The target is a bacterial HigB family toxin from a type II toxin-antitoxin system: MRVIARRTLTQFVESPDGKKGQVALKAALDTWFHEVSKADWKSMSDVRKRYAHASIINAERIVFNIKGNDYRLIVAADFMRSIVWIKWIGTHRDYDRIDAATVEHE

The starting design is a 72-residue minibinder: QNESNLSEAERESIRKFIREVKKHLRDEIRHGDYSPAQRAYLKSVLEAAEKSGLLKAFALLMSAFGFINAAQ

The site centres on target strands carrying Arg2, Ile4, Ile83 and Trp85, with Arg81 in a loop and Arg6 and Arg7 on a helix. The binder meets this mix of hydrophobic and positively charged side chains with helices 1 and 3.

Every structure and every effect on binding here comes from computation rather than experiment. Each trial modifies the current lead, initially the starting design, and is judged against it.

## Trial 1: Position 20

With tryptophan in place of Glu20, is the binder predicted to hold the target more tightly?

Result: No, predicted binding is weaker.

Glu20, on helix 1, rests against the target's Trp85. With tryptophan, the binder cannot be placed reliably. The bulky ring may fit poorly, but there are no dependable contacts to confirm this.

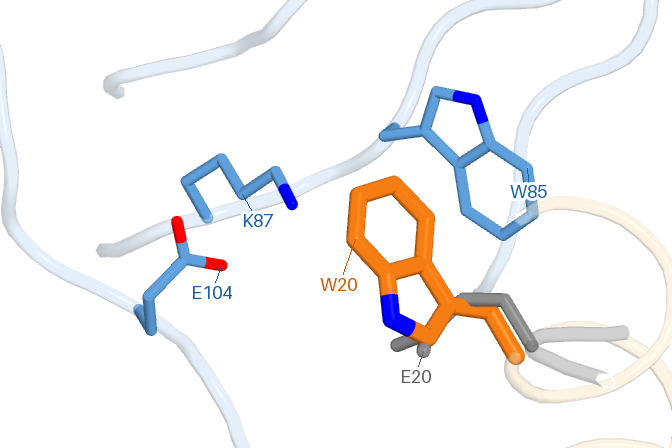
Tryptophan (orange) in place of Glu20 (gray), with target residues Trp85, Lys87 and Glu104 (blue). Each close-up shows one of several predicted models, with close polar atoms joined by dashes; the description keeps to bonds found in a majority of the models.

## Trial 2: Position 27

Does tryptophan in place of Asp27 make a worse binder in the model?

Result: No, predicted binding is about the same.

This helix 1 position trades a salt bridge to the target's Arg7 for packing against Arg7, His105 and Glu106, plus a hydrogen bond to the Glu106 backbone. The binder shifts, and the gains and losses may cancel.

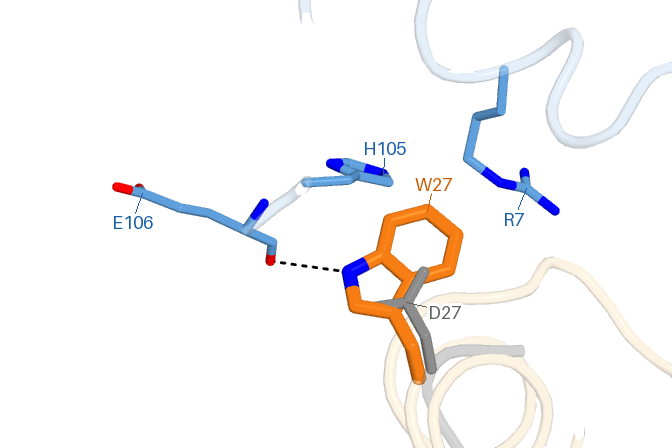
Tryptophan in place of Asp27, the old binder overlaid on the new pose, with target Arg7, His105 and Glu106.

## Trial 3: Position 69

What is the consequence of aspartate in place of Asn69?

Result: Essentially unaltered binding is predicted.

Asn69, on helix 3, hydrogen-bonds with the target's Val3 backbone and Arg6, and lies against Phe33. Aspartate instead forms a salt bridge with the target's Arg2, which may compensate, along with new salt bridges elsewhere.

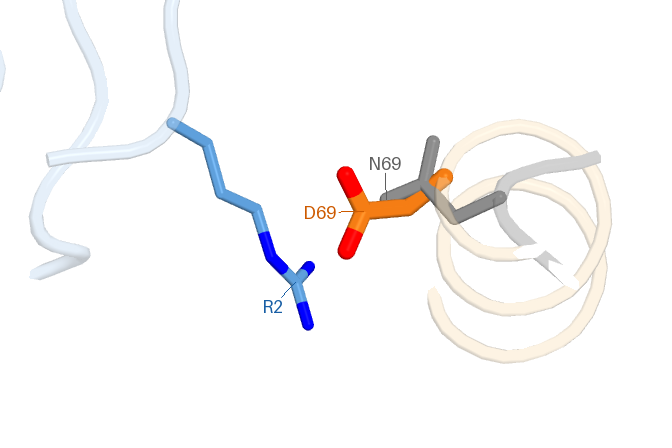
Aspartate in place of Asn69, the old binder overlaid on the new pose, with target Arg2.

## Trial 4: Position 21

Can you tell whether glutamate in place of Val21 improves on the current lead?

Result: Predicted binding declines sharply.

Val21, on helix 1, sits against the target's Trp85, whereas the variant has no trustworthy placement. Burying a charge beside that ring probably costs too much.

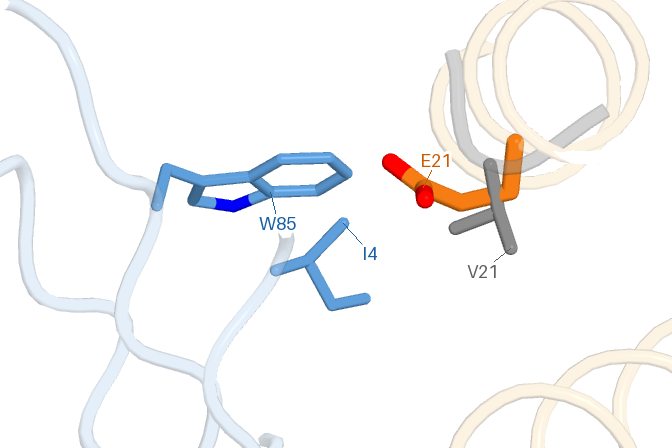
Glutamate in place of Val21, overlaid on the earlier pose, with target Ile4 and Trp85.

## Trial 5: Position 14

What does valine in place of Ile14 do to predicted affinity?

Result: It leaves it about where it was.

Either side chain on helix 1 only grazes the target's Arg81, so shortening it presumably sacrifices little.

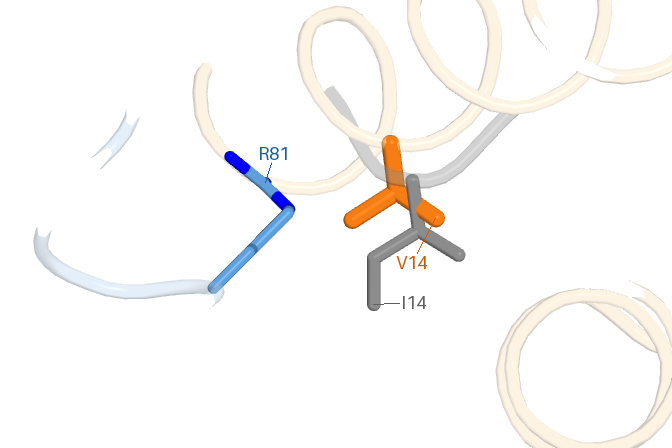
Valine in place of Ile14, with target Arg81.

## Trial 6: Position 21

Would leucine in place of Val21 be expected to bind less well?

Result: No, it is predicted to bind far better, and becomes the current lead.

Leucine keeps the contact with the target's Trp85 and also reaches Ile4. The longer hydrophobic side chain plausibly fills this space more fully, although the binder's His24 loses its contact with that tryptophan.

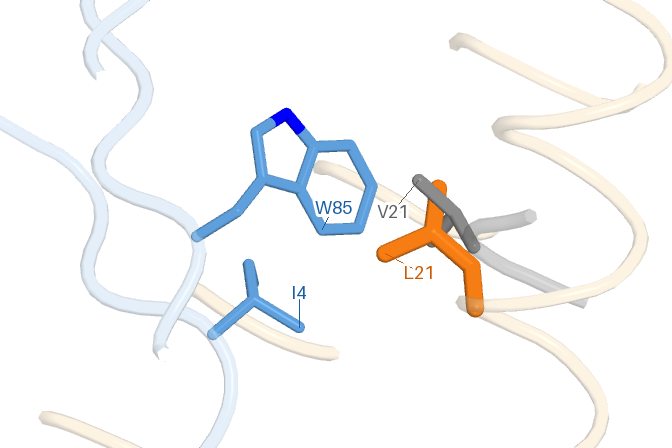
Leucine in place of Val21, with target Ile4 and Trp85.

## Trial 7: Position 62

Does aspartate in place of Met62 tighten modelled binding?

Result: No, modelled binding is much weaker.

Met62, on helix 3, lies against the target's Arg2 and Ile83. Aspartate keeps the backbone hydrogen bond to that arginine and adds a salt bridge, but loses the packing. Charge pairing seems a poor substitute for nonpolar contact here.

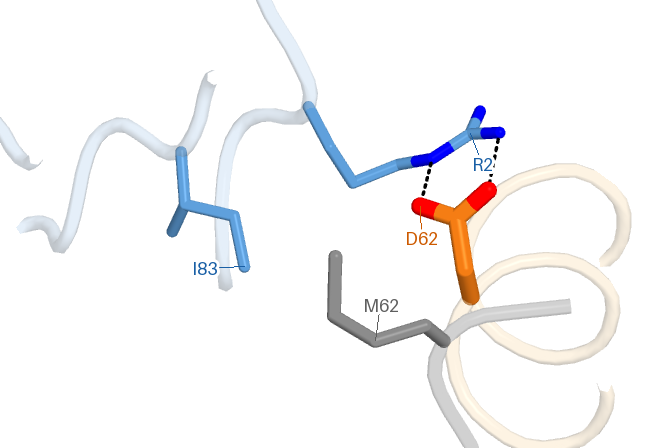
Aspartate in place of Met62, with target Arg2 and Ile83.

## Trial 8: Position 63

Is the binder worse off with alanine in place of Ser63?

Result: No, it is predicted to bind about the same.

On helix 3, serine and alanine both merely brush the target's Arg2, suggesting that the hydroxyl contributes little. The current lead keeps serine.

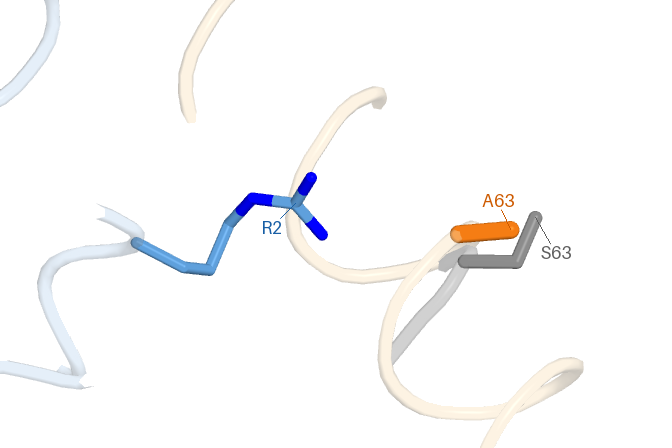
Alanine in place of Ser63, with target Arg2.

## Trial 9: Position 27

How would you sum up the effect of asparagine in place of Asp27?

Result: Enhanced predicted binding. Asn27 joins Leu21 in the current lead.

The salt bridge to the target's Arg7 gives way to glancing contact with Arg7 and Gln11, while the binder's Lys23 gains a hydrogen bond to the target's His105 backbone. That bond may help. Removing the charge is not a complete explanation, since tryptophan does so without a gain.

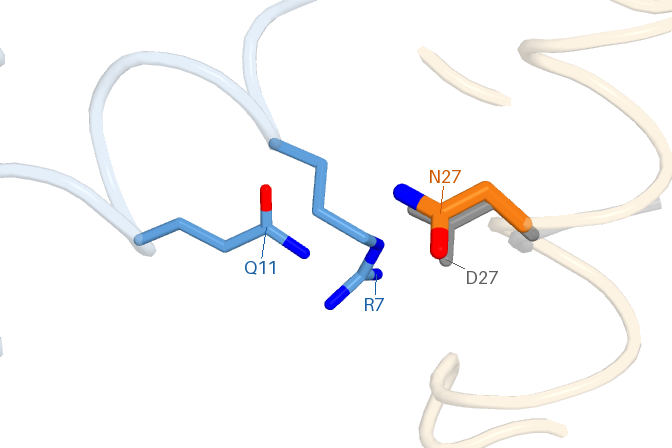
Asparagine in place of Asp27, with target Arg7 and Gln11.

## Trial 10: Position 65

Compared with the current lead, is leucine in place of Phe65 an improvement?

Result: No, computed binding falls steeply.

Phe65, on helix 3, covers the target's Arg2 and Ile4. The variant's pose is uncertain, but leucine may lack the broad, flat surface that suits this strand.

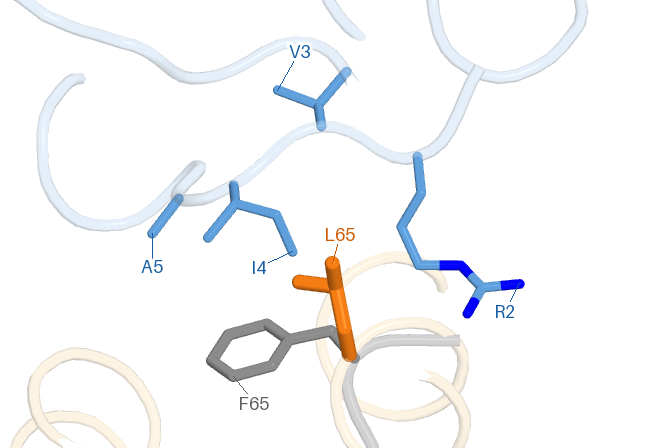
Leucine in place of Phe65, overlaid on the earlier pose, with target Arg2, Val3, Ile4 and Ala5.

## Trial 11: Position 31

What happens to affinity with tyrosine in place of His31?

Result: Predicted affinity stays much the same.

From helix 1, both rings only skim the target's Arg7, so tyrosine apparently finds nothing more to hold.

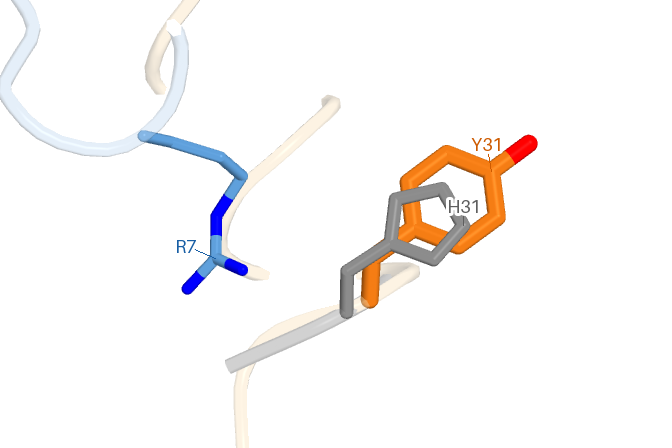
Tyrosine in place of His31, with target Arg7.

## Trial 12: Position 28

Would you expect weaker binding with tyrosine in place of Glu28?

Result: Yes, the prediction is far weaker binding.

Glu28, on helix 1, lies along the target's Arg7 and forms a salt bridge with it. Tyrosine retains packing and hydrogen-bonds to the target backbone at Arg6 and Arg7, but this seemingly cannot make up for the lost charge pair.

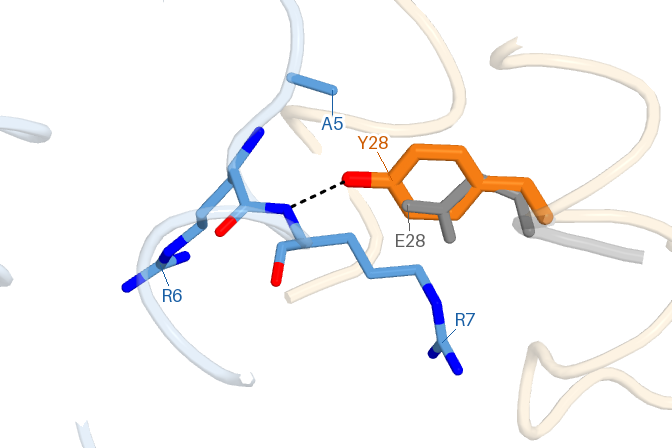
Tyrosine in place of Glu28, with target Ala5, Arg6 and Arg7.

## Trial 13: Position 32

Does glutamine in place of Gly32 give a tighter predicted complex?

Result: No, computed binding is weaker.

This loop glycine hardly meets the target's Arg7, and glutamine makes no lasting contact. The binder's Asp33 even gains a salt bridge to that arginine, so contacts do not explain the decline. The loop may need glycine's backbone freedom.

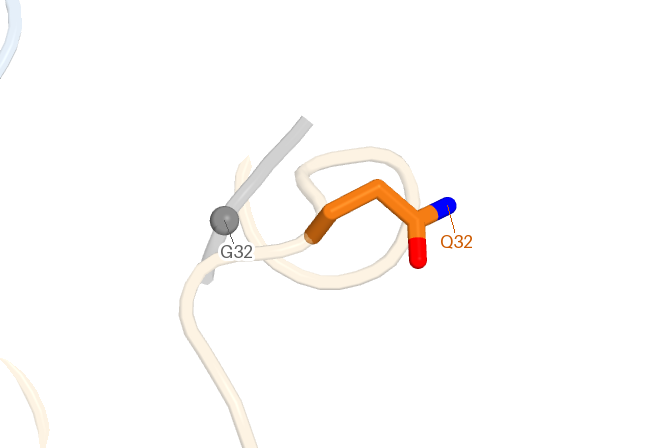
Glutamine in place of Gly32, the old binder overlaid on the new pose, with no target residue close enough to draw.

## Trial 14: Positions 24 and 32

Do alanine in place of His24 and serine in place of Gly32 make a worse binder?

Result: Yes, it is predicted to bind much worse.

In the current lead, His24 on helix 1 contacts the target's Ile4, Ala5 and His105. Alanine scarcely reaches that isoleucine, and serine loses glycine's faint contact with the target's Arg7. Lost packing, an altered loop or both could be responsible.

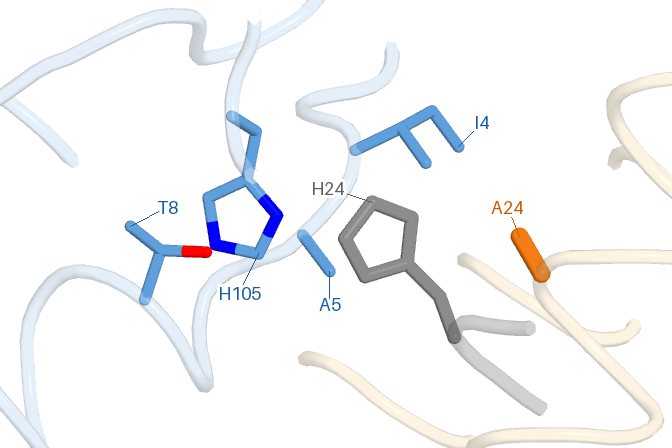
Alanine in place of His24, with target Ile4, Ala5, Thr8 and His105.

## Trial 15: Position 58

What follows from glutamine in place of Phe58?

Result: Greatly reduced binding in the model.

Phe58, on helix 3, presses against the target's Arg81, which glutamine hardly reaches. An aromatic face probably suits arginine's flat, charged group better than a flexible amide does.

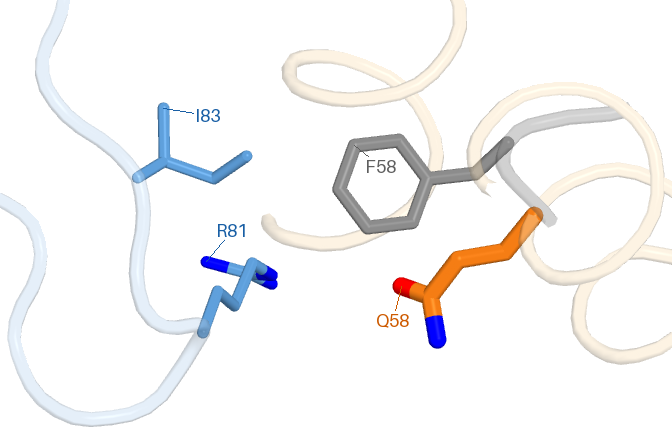
Glutamine in place of Phe58, with target Arg81 and Ile83.

## Trial 16: Positions 17 and 63

Do threonine in place of Phe17 and alanine in place of Ser63 improve on the current lead?

Result: Yes, predicted binding improves, and both replacements carry forward.

On helix 1, Thr17 keeps phenylalanine's contact with the target's Arg81 but gives up Trp85, which the binder's His24 now meets. The binder's Ser13 and Asn69 regain hydrogen bonds, while its Leu21 loses contact with the target's Ile4. Position 63 still only grazes the target's Arg2. Alanine alone makes little difference in trial 8, which points toward threonine, though that comparison uses an earlier lead.

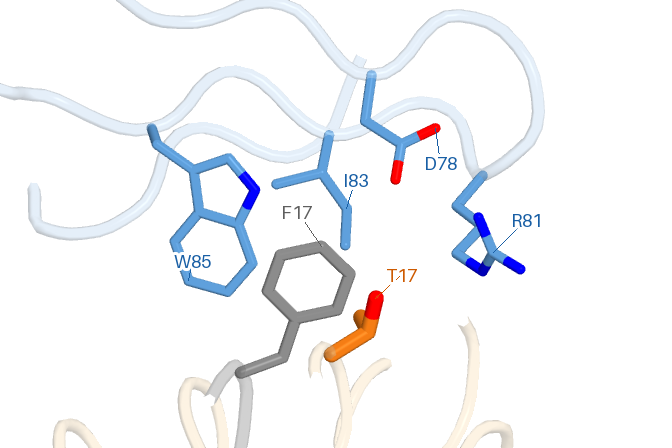
Threonine in place of Phe17, with target Asp78, Arg81, Ile83 and Trp85.

## Trial 17: Positions 20 and 65

What do aspartate in place of Glu20 and leucine in place of Phe65 do to affinity?

Result: They greatly reduce predicted affinity.

Both keep their target partners: Trp85 for position 20, and Arg2 and Ile4 for position 65. Elsewhere, however, the binder's His24, Glu28 and Asn69 lose contacts. Trial 10 suggests that leucine could account for the drop, leaving aspartate's share unknown.

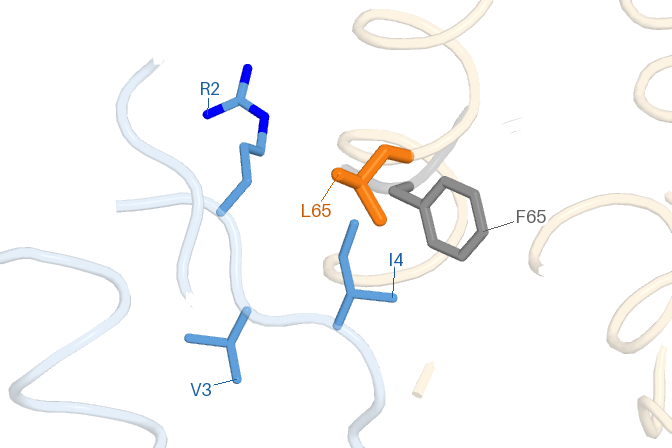
Leucine in place of Phe65, with target Arg2, Val3 and Ile4.

## What this target wants

The best design overall comes from trial 16 and carries Thr17, Leu21, Asn27 and Ala63. Its interface is confidently modelled, and it is predicted to bind far better than the starting design.

Its sequence is: QNESNLSEAERESIRKTIRELKKHLRNEIRHGDYSPAQRAYLKSVLEAAEKSGLLKAFALLMAAFGFINAAQ

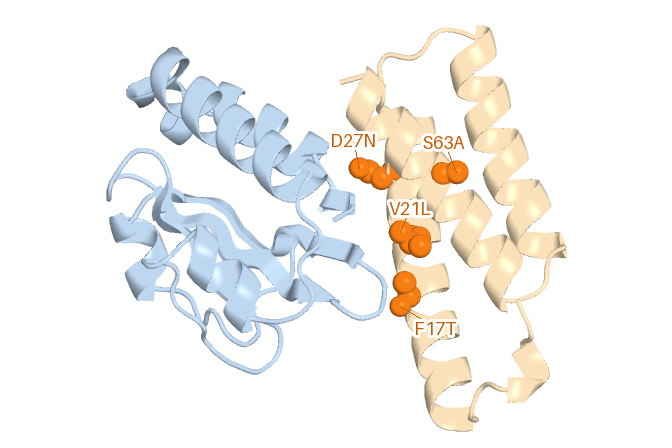
The whole final complex, with the target pale blue, the binder pale orange and side chains that differ from the start as orange spheres.

On binder helix 1, the predictions favor hydrophobic leucine at 21 against the target's Trp85, and acidic glutamate at 28 paired with the target's Arg7. They prefer asparagine at 27 to aspartate or tryptophan. Threonine at 17 and histidine at 24 also have support, though only from paired replacements.

On helix 3, they favor aromatic rings at 58, against the target's Arg81, and at 65, over its Arg2 and Ile4, with nonpolar methionine at 62 reaching its Ile83. Binder positions 14, 31, 63 and 69 tolerate the replacements tried.

The predictions argue against negative charge at 21 or 62, tryptophan at 20, tyrosine at 28, giving up either helix 3 ring, and replacing the loop's Gly32. Although the site is rich in arginine, they favor salt bridges only where the nonpolar packing is preserved.